Biochemist: The target is a putative bacterial pterin-4-alpha-carbinolamine dehydratase: MATLTQEKCSACNKQSQPANAEEIAELKPQIPEWNLIEVEGEPRLQRTYAFKNFKEALAFTNQIGHLAEAEGHHPALLTEWGKVTVTWWTHTISALHRNDFIMAAKTDEIASSAN

The starting binder is a nanobody: EVQLLESGGGEVQPGGSLRLSCAASGFLSREPTLSWYRQAPGKQREWVSTITRSGRTIYAESVKGRFTISRDNAKNTLYLQMSSLRAEDTAVYYCAAFSVSSLLQGRRGIVLTEYWGQGTLVTVKP

Structure prediction before any mutation:
């Protein structure tokens, strides 16, 4: 079974099934630093990364933006002086999908390379 | 209460083998998803391997082919068989259990509970 960073996002539409509790328990271990949070009753994956200054935070933000465009799956990004908060979820189903876990793992991979 | 206790760590030469154990007790639900993690000095904790409730195994690329995760449900014990050990495998190894439940029917209102052991040290001499 391939790790999340080796997977590619799949097409997702309104009929796609959300990740269920068992899937989340199986996938979450690969992204231990990500928090499963609730916003307006909907689950999301969120992590905040620390940087020396705003310049480095902005550079990381742009790297994640490029990843999102390449995979066709997009996050919320909040860039502040010295930190970036990244949030993944799947808008079309208002829930978490395997893609969100894939993107969280790839975000971690970029973060480890950027420092 | 849920408790996880690792054992089996120690010193080993490069190329050697070790078997780690994690005794699990106090779970209220069916068999949880179980994982191994490691943390080298000065580094973030990294995922090593997971065994699912159904028994499927998943490995980080850095250990694939060298490490084998397994469990004995009768003893509630998780294992990590490590072989072909390298200096970069030196770390404190942690056992973790992940339990996910829903407060509402279906996929909304998901609650994740994480349980962690105290760790066992593995040292691979240079």
């Amino acid at each position: 079974m391939a790790t999340l960073t080796q997977e590619k996002c799949s097409a997702c539409n309104k009929q796609s099934q959300p990740a269920n509790a068992e899937e989340i328990a199986e996938l979450k271990p690969q992204i231990p630093e990500w928090n499963l949070i609730e916003v307006e009753g909907e689950p999301r994956l969120q992590r905040t990364y620390a940087f020396k200054n705003f310049k480095e935070a902005l550079a990381f933000t742009n790297q994640i933006g490029h990843l999102a465009e390449a995979e066709g799956h997009h996050p919320a990004l909040l860039t502040e002086w010295g930190k970036v908060t990244v949030t993944w979820w799947t808008h079309t189903i208002s829930a978490l999908h395997r893609n969100d876990f894939i993107m969280a793992a790839k975000t971690d991979e970029i973060a480890s390379s950027a420092n | 209460e849920v408790q996880l206790l690792e054992s089996g760590g120690g010193e080993v030469q490069p190329g050697g083998s070790l078997r780690l154990s994690c005794a699990a007790s106090g779970f209220l639900s069916r068999e949880p998803t179980l994982s191994w993690y490691r943390q080298a000095p000065g580094k973030q904790r990294e995922w090593v391997s997971t065994i699912t409730r159904s028994g499927r195994t998943i490995y980080a690329e850095s250990v694939k082919g060298r490490f084998t995760i397994s469990r004995d449900n009768a003893k509630n014990t998780l294992y990590l068989q490590m072989s072909s050990l390298r200096a970069e495998d030196t770390a404190v190894y942690y056992c973790a259990a992940f339990s996910v439940s829903s407060l509402l029917q279906g996929r909304r209102g998901i609650v994740l509970t994480e349980y962690w052991g105290q760790g066992t040290l593995v040292t691979v001499k240079p």

Where do they meet?

Structural biologist: Mainly along a helical stretch of the target from Ala21 to Gln30. All structures and outcomes here are computed predictions, not measurements. Numbering runs sequentially along each chain, without an antibody scheme.

The binder's CDR1 meets target Ala25, its CDR2 reaches target Met1 and Glu26, and its CDR3 covers target Ala21, Ile24, Lys28 and neighbouring residues. The framework contributes too, with binder Tyr37 and Trp47 lying against target Pro29.

Biochemist: Taking that design as the template, what does p.Arg108Trp in CDR3 do?

Structural biologist: Predicted affinity is essentially unchanged, so the template stays. The arginine only grazes target Gly41, whereas tryptophan rests against target Leu36 and Pro43. However, binder Val100 loses target Ile24, and binder Ile110 loses target Leu36. The new hydrophobic contacts may simply offset those lost.

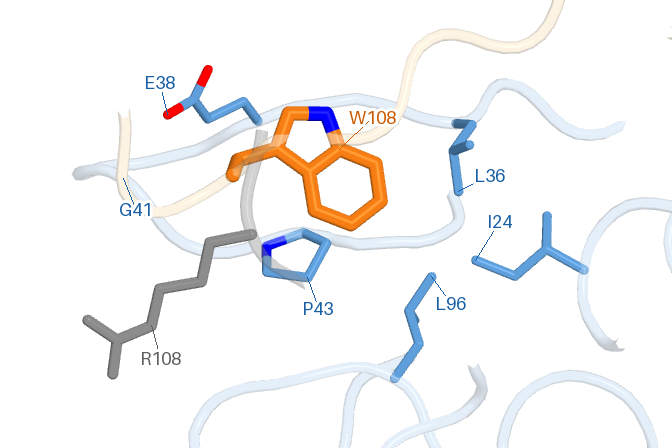
The p.Arg108Trp substitution, with the old side chain gray, the new one orange, and target residues including Leu36, Gly41 and Pro43 blue. The close-ups each come from a single predicted structure, whose polar contacts are dashed; a bond that most other predictions lack is treated as absent in the text.

Biochemist: What about p.Ile58Asp in CDR2?

Structural biologist: By the model, that variant is far less likely to bind. Isoleucine sits against target Met1, and with aspartate the binder cannot be placed reliably. A short, charged side chain is probably a poor partner for the nonpolar methionine.

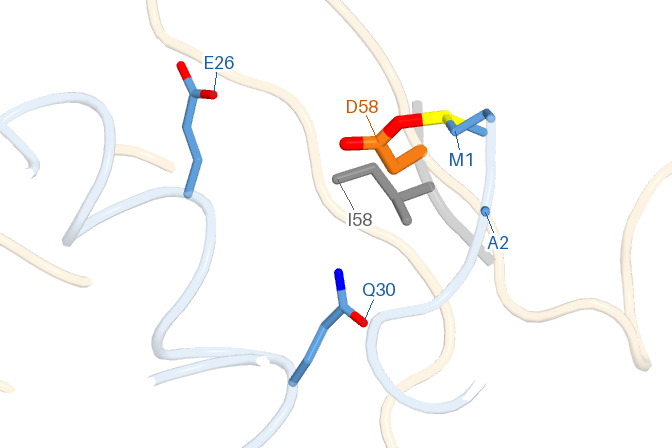
The p.Ile58Asp substitution with target Met1, Ala2, Glu26 and Gln30.

Biochemist: And p.Val100Ala in CDR3?

Structural biologist: Predicted affinity increases greatly, and this variant becomes the template. Valine touches target Ala21, Ile24 and Ala25, while alanine keeps only Ala21. Elsewhere, binder Arg45 in the framework gains a salt bridge to target Glu33, and binder Ile110 reaches target Ala21. The smaller side chain may let the whole nanobody settle more comfortably against the helix, even though it touches less itself.

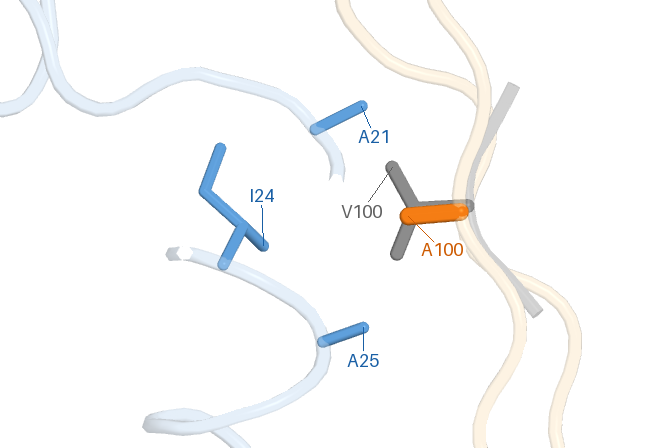
The p.Val100Ala substitution with target Ala21, Ile24 and Ala25.

Biochemist: How does p.Ser35Arg in CDR1 fare?

Structural biologist: It brings a large decrease in predicted affinity. Serine lightly brushes target Pro29. With arginine, the binder adopts a different pose, in which the new side chain meets target Pro18 and forms a salt bridge with target Glu42. Arginine probably does not fit the original arrangement, and a new salt bridge need not mean a better complex.

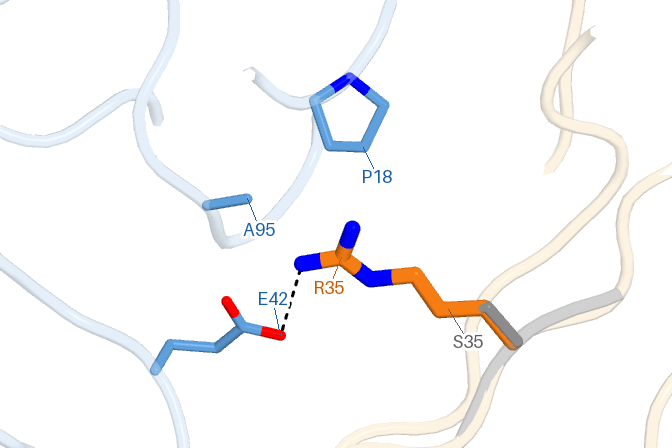
The p.Ser35Arg substitution with target Pro18, Glu42 and Ala95, the earlier binder overlaid on the variant's pose.

Biochemist: What happens with p.Arg53His in CDR2?

Structural biologist: The variant is about as likely to bind, by the model, and is not kept. Arginine's salt bridge to target Glu22 becomes a hydrogen bond from histidine. That glutamate seems to accept either polar partner.

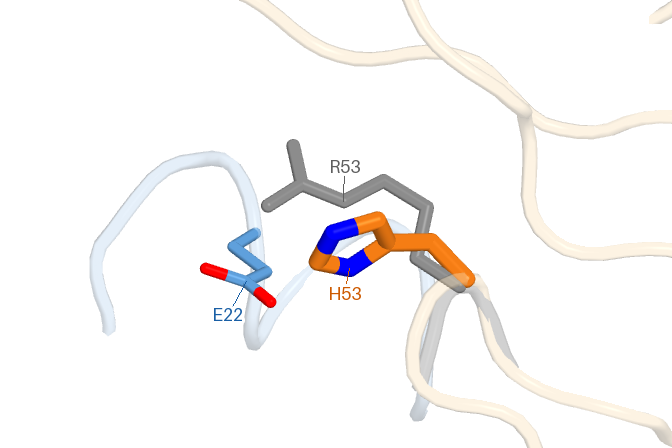
The p.Arg53His substitution with target Glu22.

Biochemist: What does p.Ser35Glu do in CDR1?

Structural biologist: Predicted affinity decreases sharply. Where serine made slight contact with target Pro29, glutamate yields no dependable complex. Since side chains of both charges fare badly here, added size is a likelier cause than the sign of the charge.

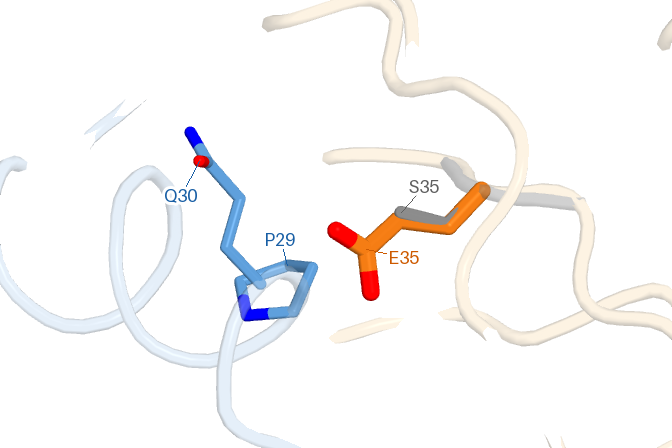
The p.Ser35Glu variant overlaid on the template's pose, with target Pro29 and Gln30.

Biochemist: And p.Leu112Gln in CDR3?

Structural biologist: The model makes binding much less likely. Leucine lies along target Lys28, and the glutamine variant has no trustworthy placement. Lysine has a long hydrocarbon stem beneath its charged tip, which plausibly suits leucine better than a polar amide.

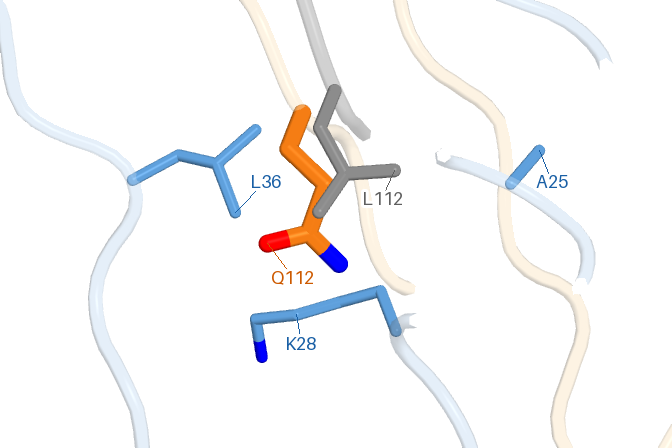
The p.Leu112Gln substitution with target Ala25, Lys28 and Leu36.

Biochemist: What about an aromatic residue in CDR1, p.Ser35Trp?

Structural biologist: Predicted affinity decreases steeply. Serine's light touch on target Pro29 gives way to a complex too uncertain to interpret. Arginine, glutamate and tryptophan differ in chemistry but are all larger than serine, which suggests there is little room at this position.

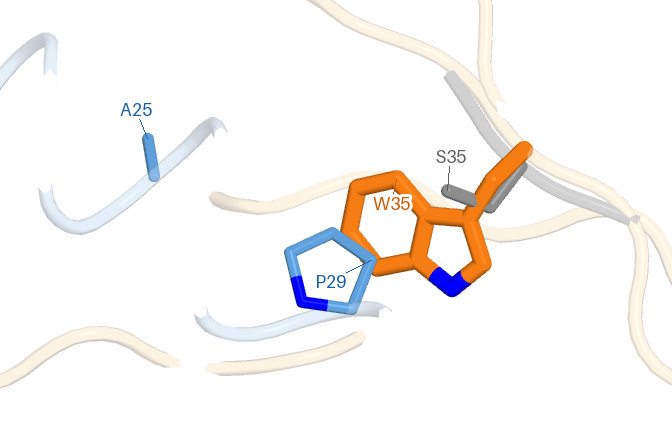
The p.Ser35Trp variant overlaid on the template's pose, with target Ala25 and Pro29.

Biochemist: Also in CDR1, how does p.Thr33Ala compare?

Structural biologist: It is far less likely to bind, according to the model. Threonine rests on target Ala25, whereas alanine loses that contact and touches target Glu26. Trimming the branched side chain may remove a support against the helix, and it also takes away a hydroxyl.

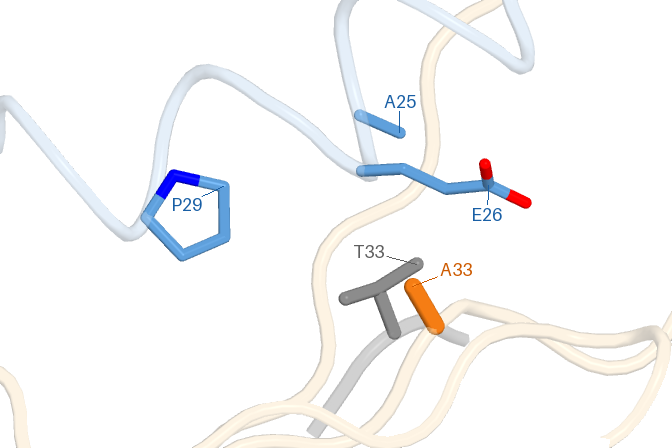
The p.Thr33Ala substitution with target Ala25, Glu26 and Pro29.

Biochemist: And p.Thr33Val?

Structural biologist: Predicted affinity decreases, though less than with alanine. Valine keeps target Ala25 and adds target Glu26. It has nearly threonine's shape, with a methyl in place of the hydroxyl, so the polar group may matter beside that glutamate. No hydrogen bond from the threonine is evident to confirm this.

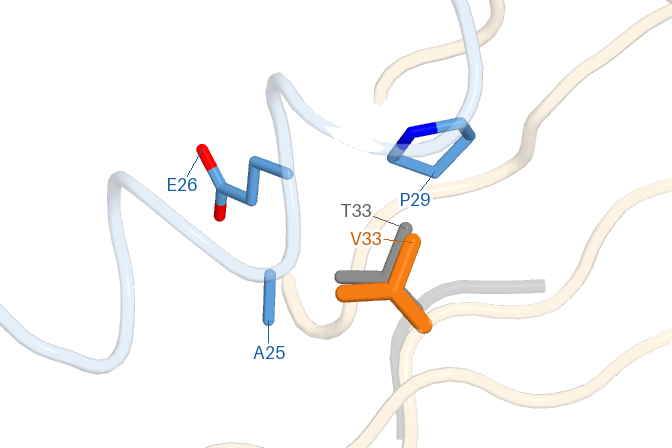
The p.Thr33Val substitution with target Ala25, Glu26 and Pro29.

Biochemist: What comes of p.Arg56Trp in CDR2?

Structural biologist: A large decrease in predicted affinity. Arginine lies against target Met1 and forms a salt bridge with target Glu26, while the variant has no reliable binding arrangement. Tryptophan could in principle cover a methionine, but it cannot supply the charge pairing, and its rigid ring may fit poorly.

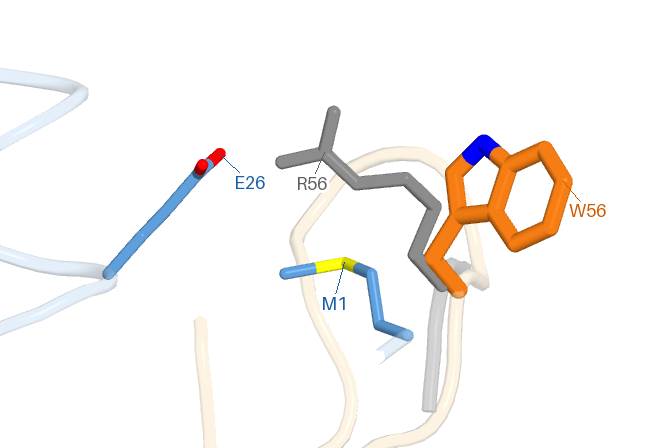
The p.Arg56Trp variant overlaid on the template's pose, with target Met1 and Glu26.

Biochemist: Back in CDR1, what about p.Thr33Ile?

Structural biologist: Binding becomes much less likely in the model. Like valine, isoleucine touches target Glu26 as well as Ala25, so the contacts alone do not explain the larger penalty. Threonine's size and polarity may both count: valine changes mainly the polarity, while alanine and isoleucine change both.

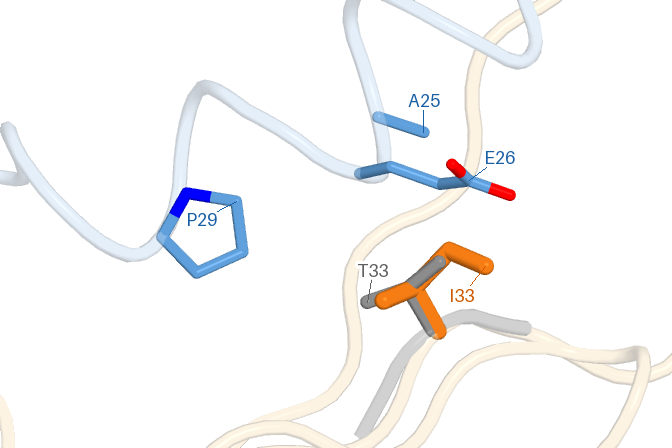
The p.Thr33Ile substitution with target Ala25, Glu26 and Pro29.

Biochemist: How does p.Ser102Asp in CDR3 fare?

Structural biologist: Predicted affinity increases, so the template now carries Asp102 alongside Ala100. Serine scarcely reaches target Ala21, but aspartate sits against it and hydrogen-bonds to its backbone. Target Ala21 lies at the start of a helix, where exposed backbone amides often favor a carboxylate, which may explain the gain.

The rest of the loop adjusts too. Binder Arg107 gains a hydrogen bond to the backbone of target Ile93, binder Arg108 settles on target Gly41, and binder Ile110 exchanges target Ala21 for Pro43.

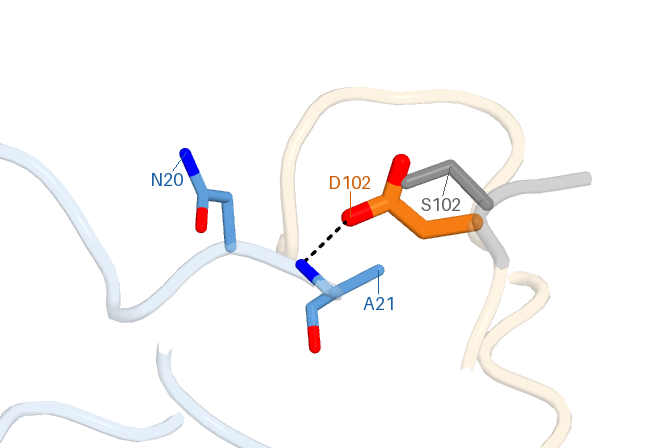
The p.Ser102Asp substitution with target Asn20 and Ala21.

Biochemist: What does p.Thr33Val do on this template?

Structural biologist: Again, predicted affinity decreases. Valine touches target Ala25 and Glu26 as before. Binder Ile110 regains target Ala21, but binder Asp102 loses its hold on that residue, hydrogen bond included, and binder Arg107 leaves target Pro18. A small change in CDR1 thus appears to affect how CDR3 sits.

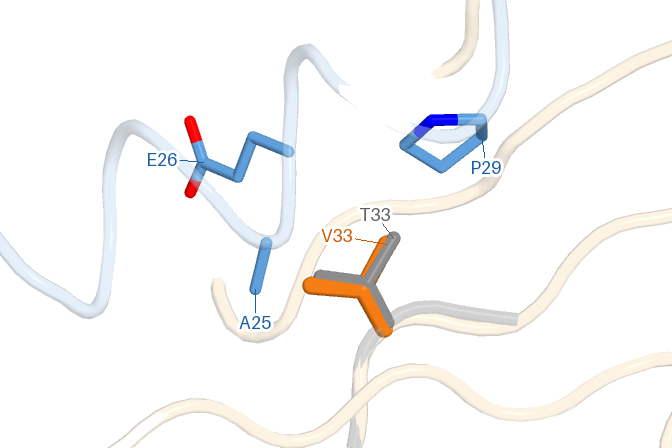
The p.Thr33Val substitution with target Ala25, Glu26 and Pro29.

Biochemist: And p.Leu112Gln on this template?

Structural biologist: The variant is once more far less likely to bind, by the model. With leucine no longer there to cover target Lys28, no convincing complex emerges. The contacts gained with binder Asp102 apparently cannot make up for that nonpolar support.

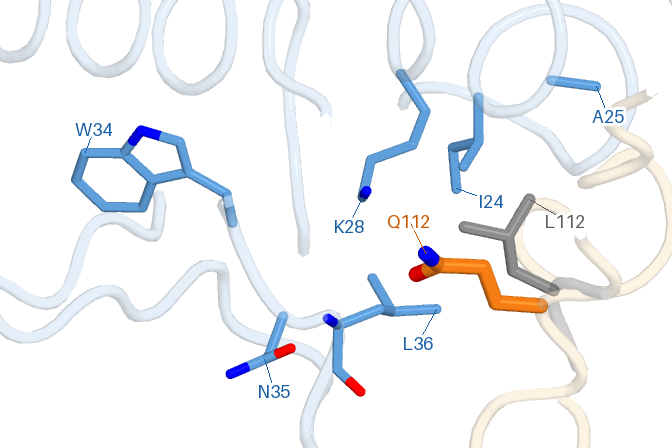
The p.Leu112Gln variant overlaid on the template's pose, with target residues including Ile24, Lys28 and Leu36.

Biochemist: What happens with p.Arg107Gly in CDR3?

Structural biologist: Predicted affinity holds roughly steady, and the template keeps its arginine. That residue contacts target Pro18 and hydrogen-bonds to the backbone of target Ile93, whereas glycine only skims target Pro18, Ala19, Pro43 and Ala95. Binder Arg108 also loses target Gly41, and binder Ile110 loses target Pro43. These contacts with the target's loops seem to add little on balance.

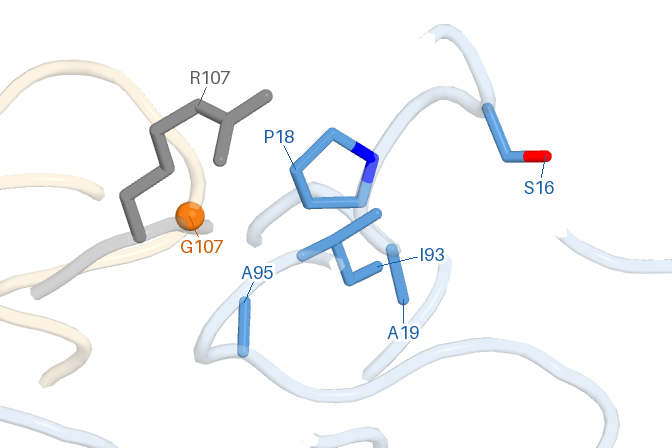
The p.Arg107Gly substitution with target residues including Pro18, Ala19, Ile93 and Ala95.

Biochemist: What about p.Ala100Trp in CDR3?

Structural biologist: Predicted affinity decreases greatly. Alanine fits against target Ala21, while tryptophan leaves the binder's position uncertain. Together with alanine's advantage over valine, this suggests that the loop needs a small residue to approach the helix closely.

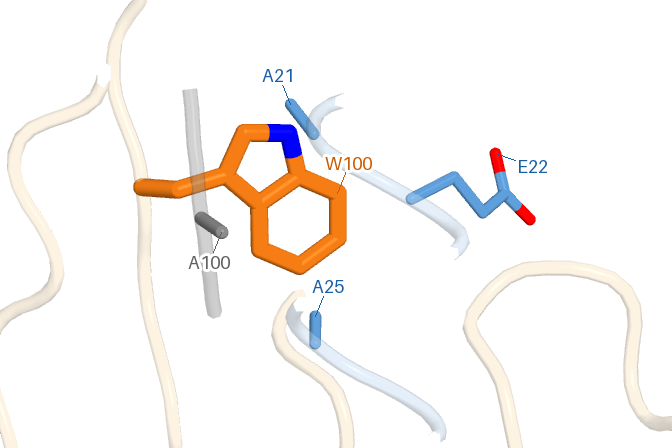
The p.Ala100Trp substitution with target Ala21, Glu22 and Ala25.

Biochemist: And p.Ile110His in the same loop?

Structural biologist: By the model, it is much less likely to bind. Isoleucine covers a hydrophobic patch of target Ile24, Leu36 and Pro43, and histidine trades Leu36 for target Asn20. Binder Arg108 gains a hydrogen bond to the backbone of target Ile93, but binder Ile58, Asp102 and Arg107 lose their packing against target Thr3, Ala21 and Pro18, respectively. The polar ring probably suits the patch poorly and disturbs the wider fit.

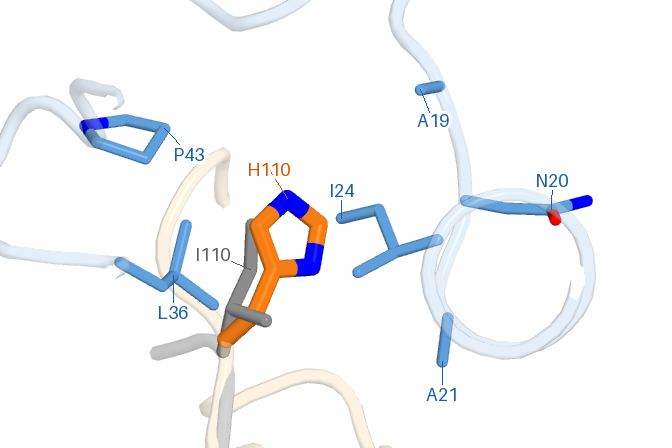
The p.Ile110His substitution with target residues including Asn20, Ile24, Leu36 and Pro43.

Biochemist: Which design comes out best overall?

Structural biologist: The one carrying p.Val100Ala and p.Ser102Asp: EVQLLESGGGEVQPGGSLRLSCAASGFLSREPTLSWYRQAPGKQREWVSTITRSGRTIYAESVKGRFTISRDNAKNTLYLQMSSLRAEDTAVYYCAAFSASDLLQGRRGIVLTEYWGQGTLVTVKP

It is far more likely to bind than the starting design, by the model, and its interface is predicted with confidence.

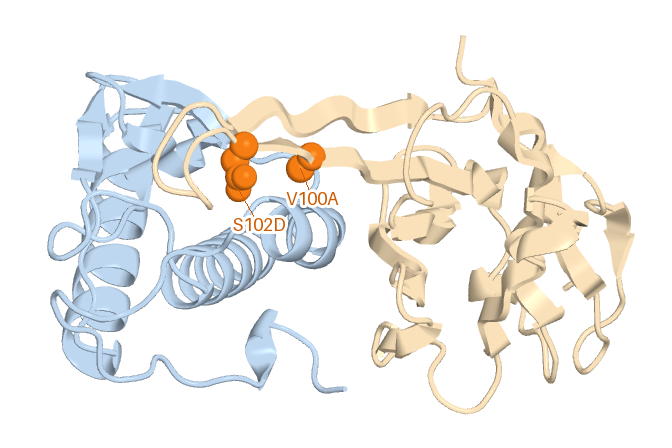
The whole final complex, with the target pale blue, the binder pale orange, and binder Ala100 and Asp102 side chains as orange spheres.

Biochemist: So what does this target want from a binder?

Structural biologist: The predictions favor a close fit along its helix. In CDR3, that means a small residue such as alanine at position 100 and an aspartate at 102 to meet the backbone of target Ala21. They favor nonpolar side chains at binder Ile58, against the target's N-terminus, at binder Ile110, on the patch around target Ile24 and Leu36, and at binder Leu112, along target Lys28. They also favor keeping binder Thr33 against target Ala25 and binder Arg56 paired with target Glu26.

Binder Tyr37, Trp47 and Phe98 surround target Pro29, and binder Arg45 and Glu114 pair with target Glu33 and Lys28, though no variant tests their importance. Binder positions 53, 107 and 108 each tolerate the substitution tried, without clear benefit.

What the predictions disfavor in the binder is bulk at 35 or 100, polar replacements at 58, 110 or 112, nonpolar replacements for Thr33, and trading the charge of Arg56 for an aromatic ring.